Design review of a minibinder against a Devosia DUF3828 protein

The target is a DUF3828 domain-containing protein from Devosia, possibly a single domain of it.

Target sequence: MLRTAFVLASLVFSAAVSAAELPKFDTPKPLLEAIYGQYEAIEAAHDYNPDDYFDETEAYSTDLKARLEGADARVKATGDEMGALDFSPFINGQDTGGLSYTVHEPKIKGQRAVADVDIILEGALLYTIGFHLIEDGTRGWKIDDILLPDIESSGTWSLAEYLESLPAS

Starting binder sequence: DELTFTIEIVRVLPIDNDSGTKVVFFLRVRIENDNGNVRYRWQPIAIPLPPDMSDDELYERLLERAEERYYRFANRFRFRRRRR

The two are predicted to dock like this:
């Protein structure tokens, strides 16, 4: 009697992380994984076409997105065409080259969660970015704040507070 | 609008990986526009362990890389934000 069990190896799954529209998520971890999967896809892409990628600000809660839009308008009114954000808060920087990411398991309490993401450059931990997440009505889980490392201390600073403070004096 | 870039090295981190030994320079990048508005950004830039490089050559290389990265980001993410 011949027993041959073929276990079909996992198929290629790289296309799922570069969707042009951000899905609704019923748990918070897949939201962060979709975002960082997109950063990996952008870095791996031969040609950059923005229509292949979702707008990462669609991952923001209603409140955080409103803070961004308000800050953007105030900064542009000063003649600064870059607007509120001239960097990505998801990497605390402007270049994805050599980066990899570890999305840690969120700590969920009710309709809120906190999660950490390690930002790794070529195998070495650079820093960890903190996320405050909220279940945002019928839109699923969204990012309500981002806690970014301070360059000169062991502390963090809040993206939401930073946006409220713009334009800088 | 013309931007003016200067840099300050604020942290140095040696790393080893499959590609060899590198040094990560964490830069504070000062960016000034024609209106005199100033922004500061933190940029980590990895350089292979340099064999013979003066401080002036290192500064110039880091400045060129910081400027290139800023414009690359501005072109890519400005278009994405504008569509939304």
């Amino acid at each position: 009697m011949l027993r041959t069990a073929f276990v079909l190896a996992s198929l290629v799954f790289s296309a799922a992380v570069s969707a042009a529209e951000l899905p609704k998520f019923d748990t918070p971890k897949p939201l962060l994984e979709a975002i960082y999967g997109q950063y990996e896809a952008i870095e791996a892409a031969h040609d950059y076409n923005p229509d292949d990628y979702f707008d990462e600000t669609e991952a923001y809660s209603t409140d955080l997105k409103a803070r961004l839009e308000g800050a953007d308008a105030r900064v542009k009114a000063t003649g600064d065409e870059m607007g509120a954000l001239d960097f990505s808060p998801f990497i605390n920087g402007q270049d994805t080259g050599g980066l990899s990411y570890t999305v840690h398991e969120p700590k969920i309490k009710g309709q809120r969660a906190v999660a950490d993401v390690d930002i790794i450059l070529e195998g070495a931990l650079l820093y960890t970015i903190g996320f405050h997440l909220i279940e945002d009505g019928t839109r699923g889980w969204k990012i309500d704040d981002i806690l970014l490392p301070d360059i000169e201390s062991s502390g963090t600073w809040s993206l939401a507070e930073y946006l409220e403070s713009l334009p800088a004096s | 609008d013309e931007l003016t870039f200067t840099i300050e090295i604020v942290r140095v981190l040696p790393i080893d990986n499959d590609s060899g030994t590198k040094v990560v320079f964490f830069l504070r990048v000062r960016i000034e526009n024609d209106n005199g508005n100033v922004r500061y950004r933190w940029q980590p830039i990895a350089i292979p362990l340099p064999p013979d490089m003066s401080d002036d050559e290192l500064y110039e290389r880091l400045l060129e890389r910081a400027e290139e990265r800023y414009y690359r980001f501005a072109n890519r993410f400005r278009f994405r934000r504008r569509r939304r």

All structures and binding outcomes described here are computational predictions, not experimental measurements.

Trial 1 makes the change Tyr70Ala in the binder's helix, and the modelled interaction gets much weaker than with the starting design, the initial baseline. Tyr70 hydrogen bonds to target Asp86 and rests against target Asp86 and Gln94. Alanine has neither the ring nor the hydroxyl, and the model can no longer place the binder reliably, which suggests that this tyrosine is an anchor.

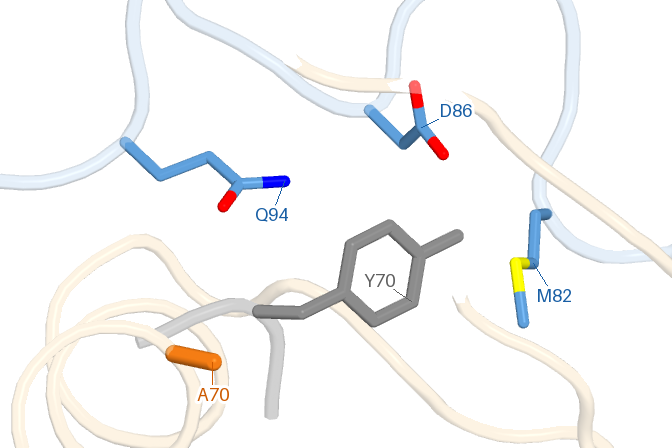
Tyr70Ala near target Met82, Asp86 and Gln94, with the old side chain gray, the new one orange and target residues blue. Dashes in these pictures mark polar contacts in a single prediction; the text follows the consensus of the predictions, so the two can differ.

Trial 2 introduces Arg76Pro further along the helix, which is expected to hurt binding. Arg76 lies against target Tyr48, whereas the proline makes no lasting contact. The binder shifts, and its Arg83 loses a hydrogen bond to the backbone of target Pro50. Proline lacks the amide hydrogen a helix needs, so distortion may add to the cost.

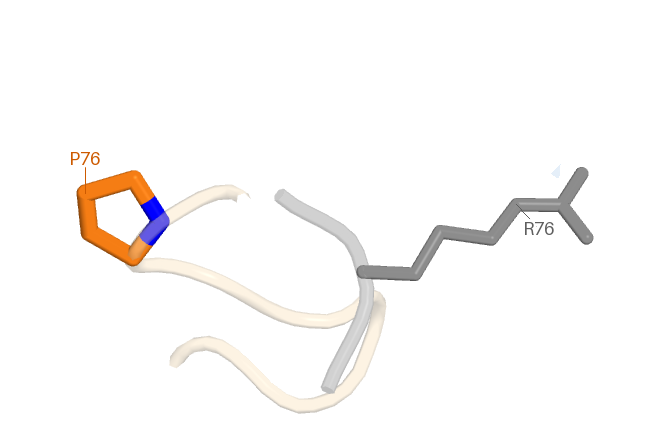
Arg76Pro, with the old binder laid onto the new pose and no target residue near enough to draw.

Trial 3 tries Arg78Lys, also in the helix, and predicted binding is essentially unchanged. The arginine only grazes target Glu81 and Met82, and the lysine keeps the charge without a consistent partner, so there is probably little to lose. The baseline keeps Arg78.

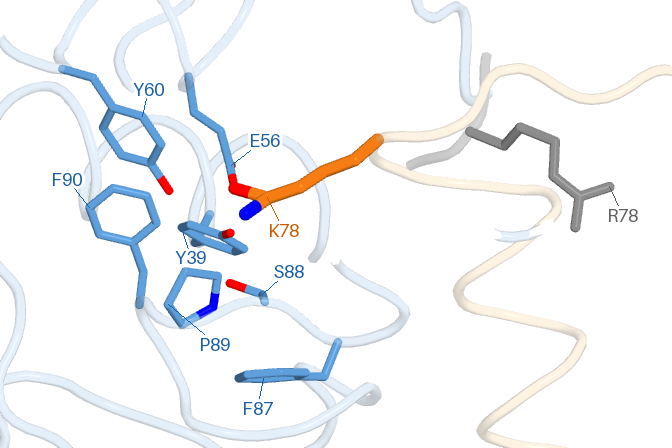
Arg78Lys near target Tyr39, Glu56 and Phe87, with the old binder laid onto the new pose.

Trial 4 tests Tyr70Leu, and the change is computed to be unfavorable. Again the model finds no dependable binding arrangement. Leucine costs less than alanine, perhaps because it restores some bulk, but it cannot replace the tyrosine's hydrogen bond to target Asp86.

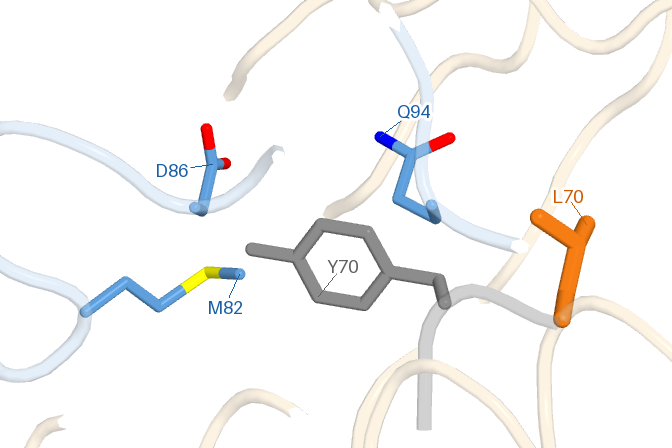
Tyr70Leu beside target Met82, Asp86 and Gln94.

Trial 5 combines Ile15Met in the binder's first strand with Gln43Asn in its third, and the design is less likely to bind, by the model. Methionine keeps the isoleucine's contact with target Ala124 and adds target Leu121. Asparagine, one carbon shorter than glutamine, loses the hydrogen bond to target Gln94, and binder Tyr70 loses its bond to target Asp86. The shortened reach is a plausible cause, but the two changes are not separated.

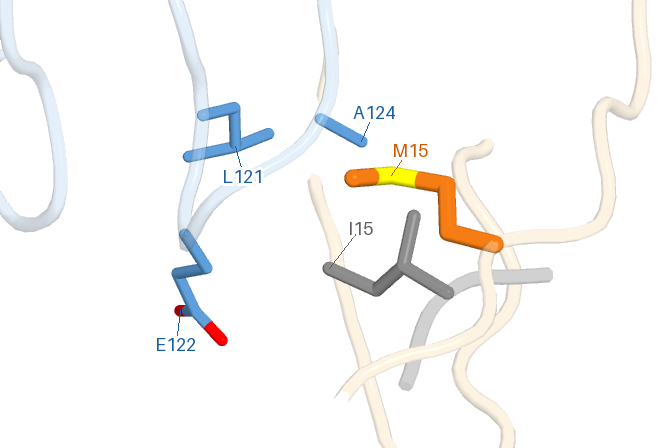
Ile15Met beside target Leu121, Glu122 and Ala124.

Trial 6 makes Trp42Tyr in the third strand, and the modelled interaction gets stronger. Tryptophan sits against target Tyr127, Pro149 and Ile151. Tyrosine keeps Ile151, gives up the other two, and both touches and hydrogen bonds to target Glu152. Binder Val10 and Phe26 also gain contacts with target Glu152 and Ile151, respectively. A smaller ring with a polar tip seems to suit a patch where a hydrophobic residue adjoins an acidic one. This design becomes the baseline.

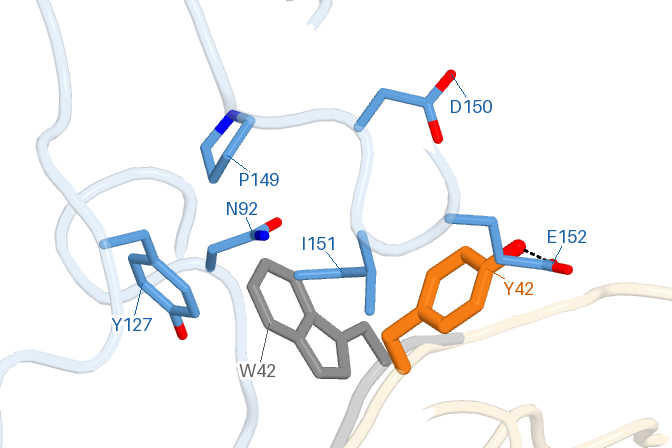
Trp42Tyr among target Tyr127, Pro149, Ile151 and Glu152.

Trial 7 places Arg39Lys in the same strand, and the model expects it to hurt. Arg39 forms salt bridges with target Asp80 and Asp86, lies against Asp86 and hydrogen bonds to the backbone of target Gly83. Lysine retains only the salt bridges. Charge alone is evidently not enough, probably because arginine's broad guanidinium group can serve several acceptors at once.

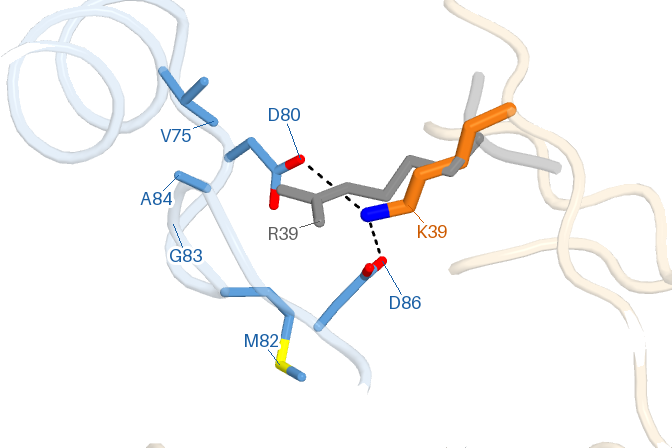
Arg39Lys near target Asp80, Gly83 and Asp86.

Trial 8 pairs Thr21Ile in the second strand with Arg80Leu at the end of the helix, and the pair is computed to be favorable. Neither residue at position 21 holds a contact with the target. Arg80 has a salt bridge with target Glu56, while leucine settles against target Tyr53 and makes a backbone-to-backbone hydrogen bond with Glu56. Binder Arg81 takes over the salt bridge and also bonds to the backbone of target Phe87. The tail thus appears to gain a hydrophobic contact without sacrificing its charge pair, although neither change is tested alone. Both are carried into the new baseline.

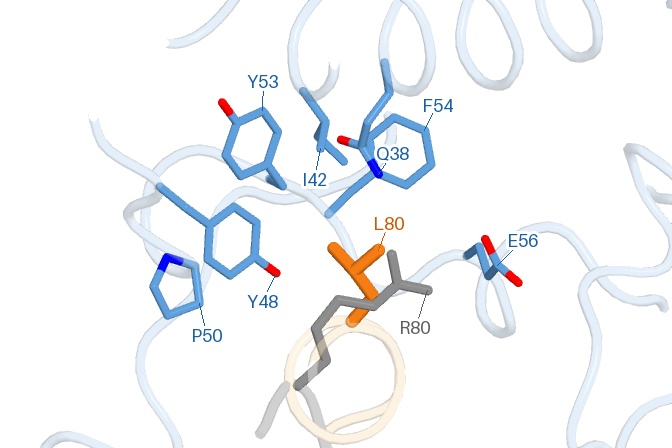
Arg80Leu near target Tyr53, Phe54 and Glu56.

Trial 9 brings together Arg41Tyr in the third strand and Phe73Tyr in the helix, and the modelled interaction gets much weaker. Arg41 lies against target Asp86 and Phe87, with a salt bridge to Asp86 and a hydrogen bond to target Tyr162. Its replacement touches only target Gln94. Tyr73 keeps the phenylalanine's contacts with target Asp86, Phe87, Ser88 and Gln94, but binder Gln43 and Tyr70 lose their hydrogen bonds. This trial cannot apportion the loss.

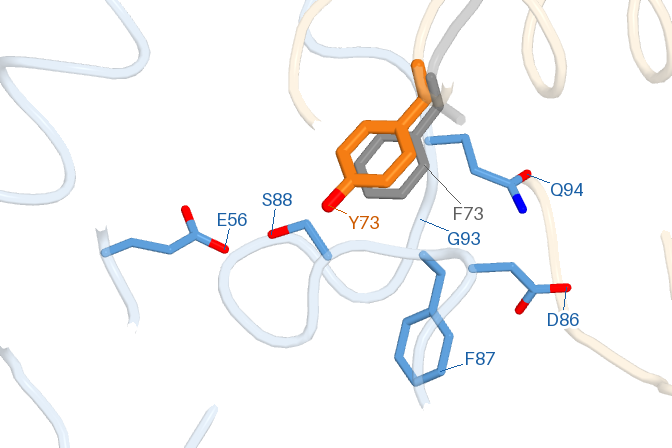
Phe73Tyr among target Asp86, Phe87, Ser88 and Gln94.

Trial 10 takes Phe73Tyr alone, and the binder is far less likely to bind, by the model. This time the ring leaves its site and touches target Asp95 instead, while binder Arg41 and Gln43 lose their hydrogen bonds to target Tyr162 and Gln94. The phenylalanine's site seems to accommodate an added hydroxyl poorly, so that either the ring or its neighbors must give way.

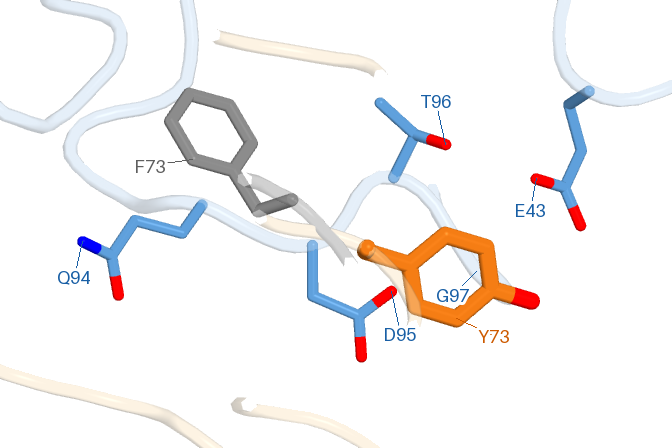
Phe73Tyr near target Gln94, Asp95 and Thr96, with the old binder laid onto the new pose.

Trial 11 joins Tyr70Ala with Phe73Tyr, a combination computed to be strongly unfavorable. Alanine loses Tyr70's contacts with target Met82, Asp86 and Gln94. The binder shifts, and Tyr73 takes over part of that role, touching Met82 and hydrogen bonding to Asp86, but it abandons target Phe87, Ser88 and Gln94. One ring apparently cannot do the work of two.

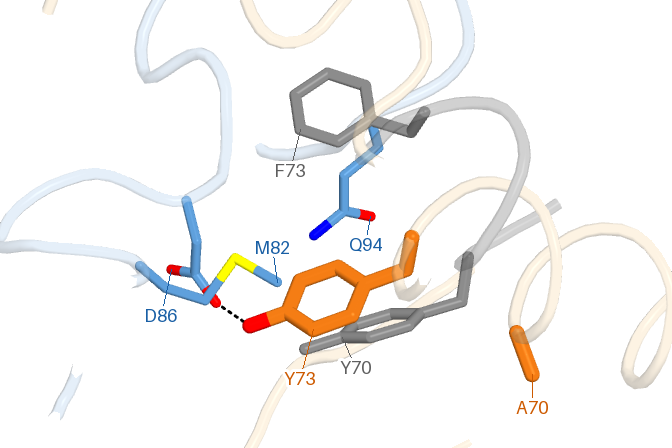
Tyr70Ala and Phe73Tyr near target Met82, Asp86 and Gln94, with the old binder laid onto the new pose.

Trial 12 makes Val24Ile in the second strand and Arg72Phe in the helix, and the modelled interaction stays about level. Isoleucine adds target Leu126 to the valine's contact with target Leu121. Phenylalanine gives up the salt bridge to target Asp95 and only brushes the surface. Elsewhere, binder Gln43 gains hydrogen bonds to the target backbone, while binder Arg28 loses its salt bridge to target Glu152. Gains and losses may cancel, and neither change is kept.

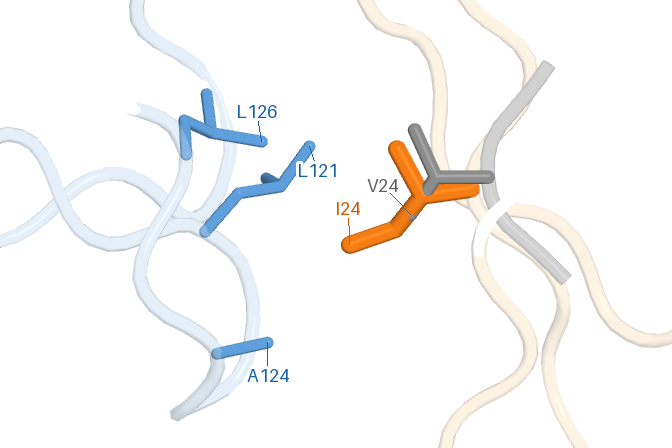
Val24Ile beside target Leu121, Ala124 and Leu126.

Trial 13 substitutes Arg39Met, which is expected to hurt a great deal. Methionine still lies against target Asp86 but loses both salt bridges and the bond to the backbone of target Gly83. Binder Tyr70 also loses its bond to Asp86. Set beside the milder loss with lysine, this suggests that positive charge matters greatly here and that arginine's hydrogen bonding adds to it.

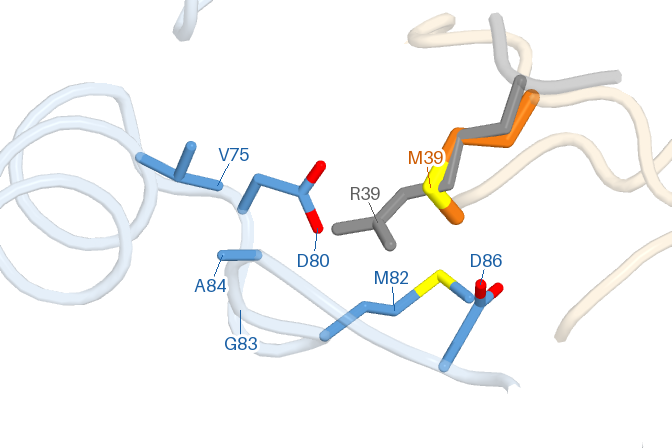
Arg39Met near target Asp80, Gly83 and Asp86.

Trial 14 couples Arg41Tyr with Gln43Glu, and the design is much less likely to bind, by the model. Tyr41 again trades the arginine's contacts with target Asp86, Phe87 and Tyr162 for one with target Gln94. Glu43 stays against Gln94 and bonds to its backbone, while binder Tyr70 loses its bond to Asp86. Removing a positive charge and adding a negative one probably suits this acidic surface poorly, though each change's share is unknown.

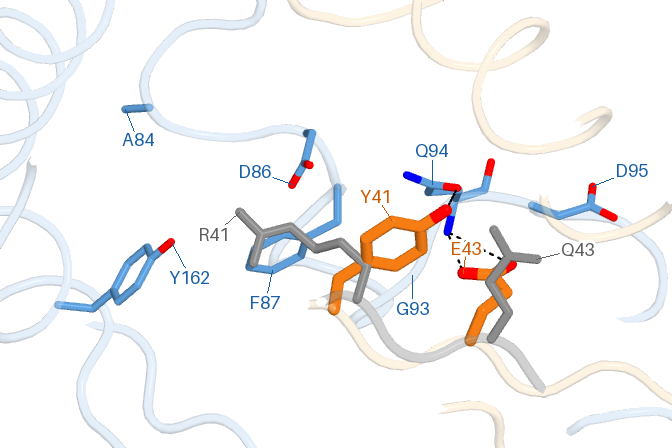
Arg41Tyr and Gln43Glu near target Asp86, Gln94, Asp95 and Tyr162.

Trial 15 isolates Arg41Tyr, and the modelled interaction gets far weaker. The tyrosine once more reaches only target Gln94, and binder Gln43 and Tyr70 both lose their hydrogen bonds. This change is therefore enough for a large predicted loss. All three designs carrying it lose both the Arg41 salt bridge and the Tyr70 bond to target Asp86, so Arg41 may help organize its neighbors.

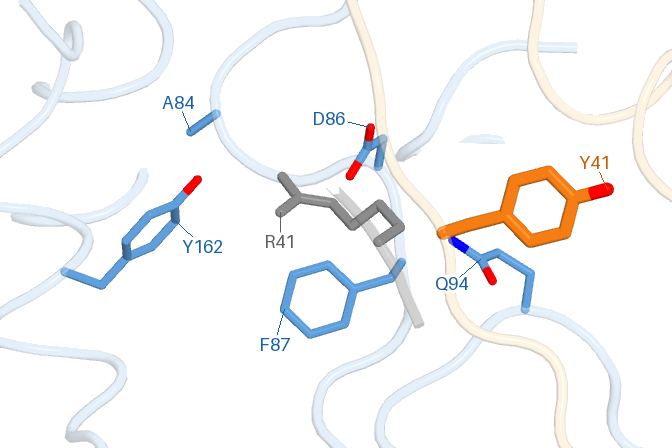
Arg41Tyr near target Asp86, Phe87, Gln94 and Tyr162.

Trial 16 combines Phe26Trp in the second strand with Gln43Glu, and the result is computed to be very unfavorable. Tryptophan touches the same target residues as phenylalanine: Leu126, Tyr127 and Ile151. Glu43 loses the bond to target Gln94 and sits near the like charge of target Asp95, and the binder shifts. Repulsion, the bulkier ring or both could be responsible.

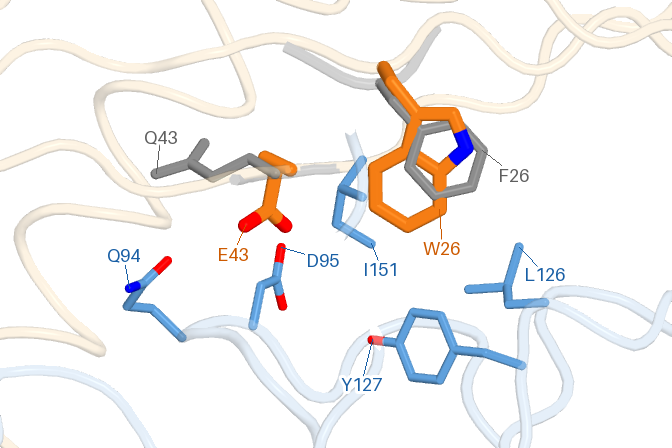
Phe26Trp and Gln43Glu with target Gln94, Asp95, Leu126, Tyr127 and Ile151.

Trial 17 tries Gln43His, and the model expects it to hurt substantially. Histidine makes only glancing contact with target Gln94 in place of the glutamine's hydrogen bond. Binder Ala74 also loses target Met82, and binder Arg81 loses its salt bridge to target Glu56. A rigid ring may be unable to match glutamine's reach, although the local contacts do not fully explain so large a loss.

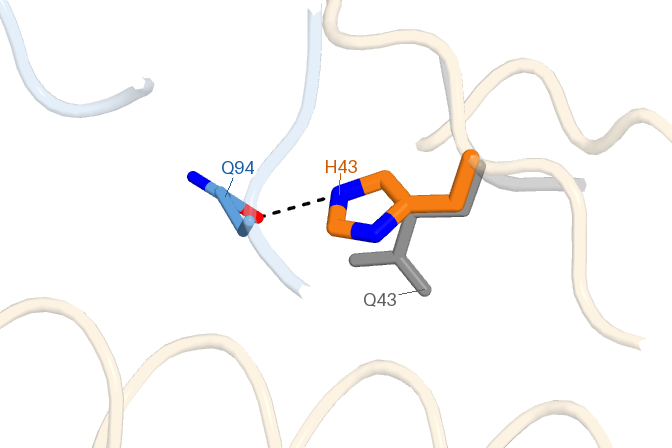
Gln43His beside target Gln94.

Trial 18 makes Tyr70His, and the modelled interaction gets much weaker. Histidine hydrogen bonds to target Gln94 but loses the tyrosine's contacts with target Met82 and Asp86. Binder Arg41 and Gln43 lose hydrogen bonds too. Taken with alanine and leucine, this suggests that the position needs a full-length ring that can deliver a hydroxyl to Asp86.

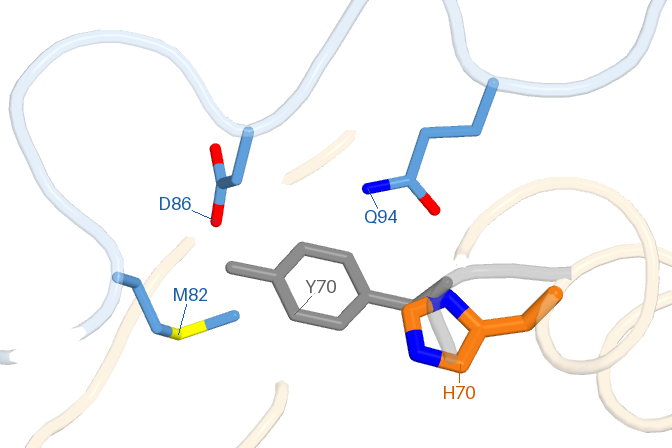
Tyr70His near target Met82, Asp86 and Gln94.

The best design overall is the baseline from trial 8, carrying Thr21Ile, Trp42Tyr and Arg80Leu. It is far more likely to bind than the starting design, by the model, and its interface is predicted with confidence.

Final binder sequence: DELTFTIEIVRVLPIDNDSGIKVVFFLRVRIENDNGNVRYRYQPIAIPLPPDMSDDELYERLLERAEERYYRFANRFRFLRRRR

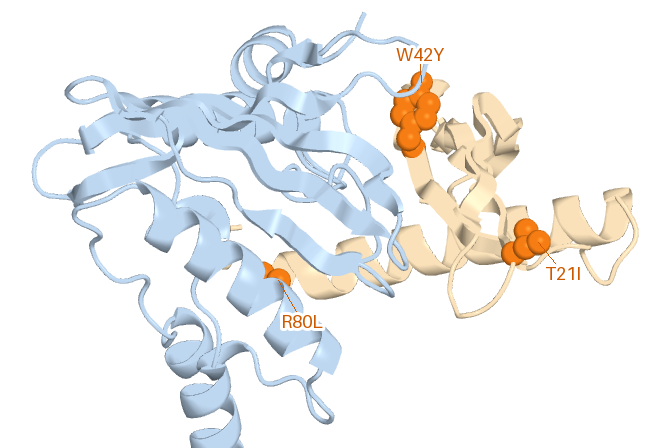
The whole final complex, with the target pale blue, the binder pale orange and side chains that differ from the start as orange spheres.

The predictions favor a binder built around the target's loop from Asp80 to Asp95, especially Asp86 and Gln94. On the binder, that means arginines at 39 and 41 to pair with the aspartates, tyrosine at 70 to bond to Asp86, glutamine at 43 to reach Gln94, and phenylalanine at 73 to lie against the loop. Around this core, they favor tyrosine over tryptophan at binder position 42, facing target Ile151 and Glu152, with binder Val24 and Phe26 covering target Leu121 and Leu126. In the binder's tail, they favor Leu80 against target Tyr53 and Arg81 paired with target Glu56, an arrangement that arrives together with Ile21.

The changes predicted to be worth avoiding in the binder are replacing either core arginine, shrinking Tyr70, adding a hydroxyl at 73, histidine at 43 and proline at 76 in the helix. Asparagine or glutamate at 43 is also suspect, though each appears only alongside another change. Binder position 78 looks tolerant of lysine, and positions 24 and 72 can change together at little predicted cost.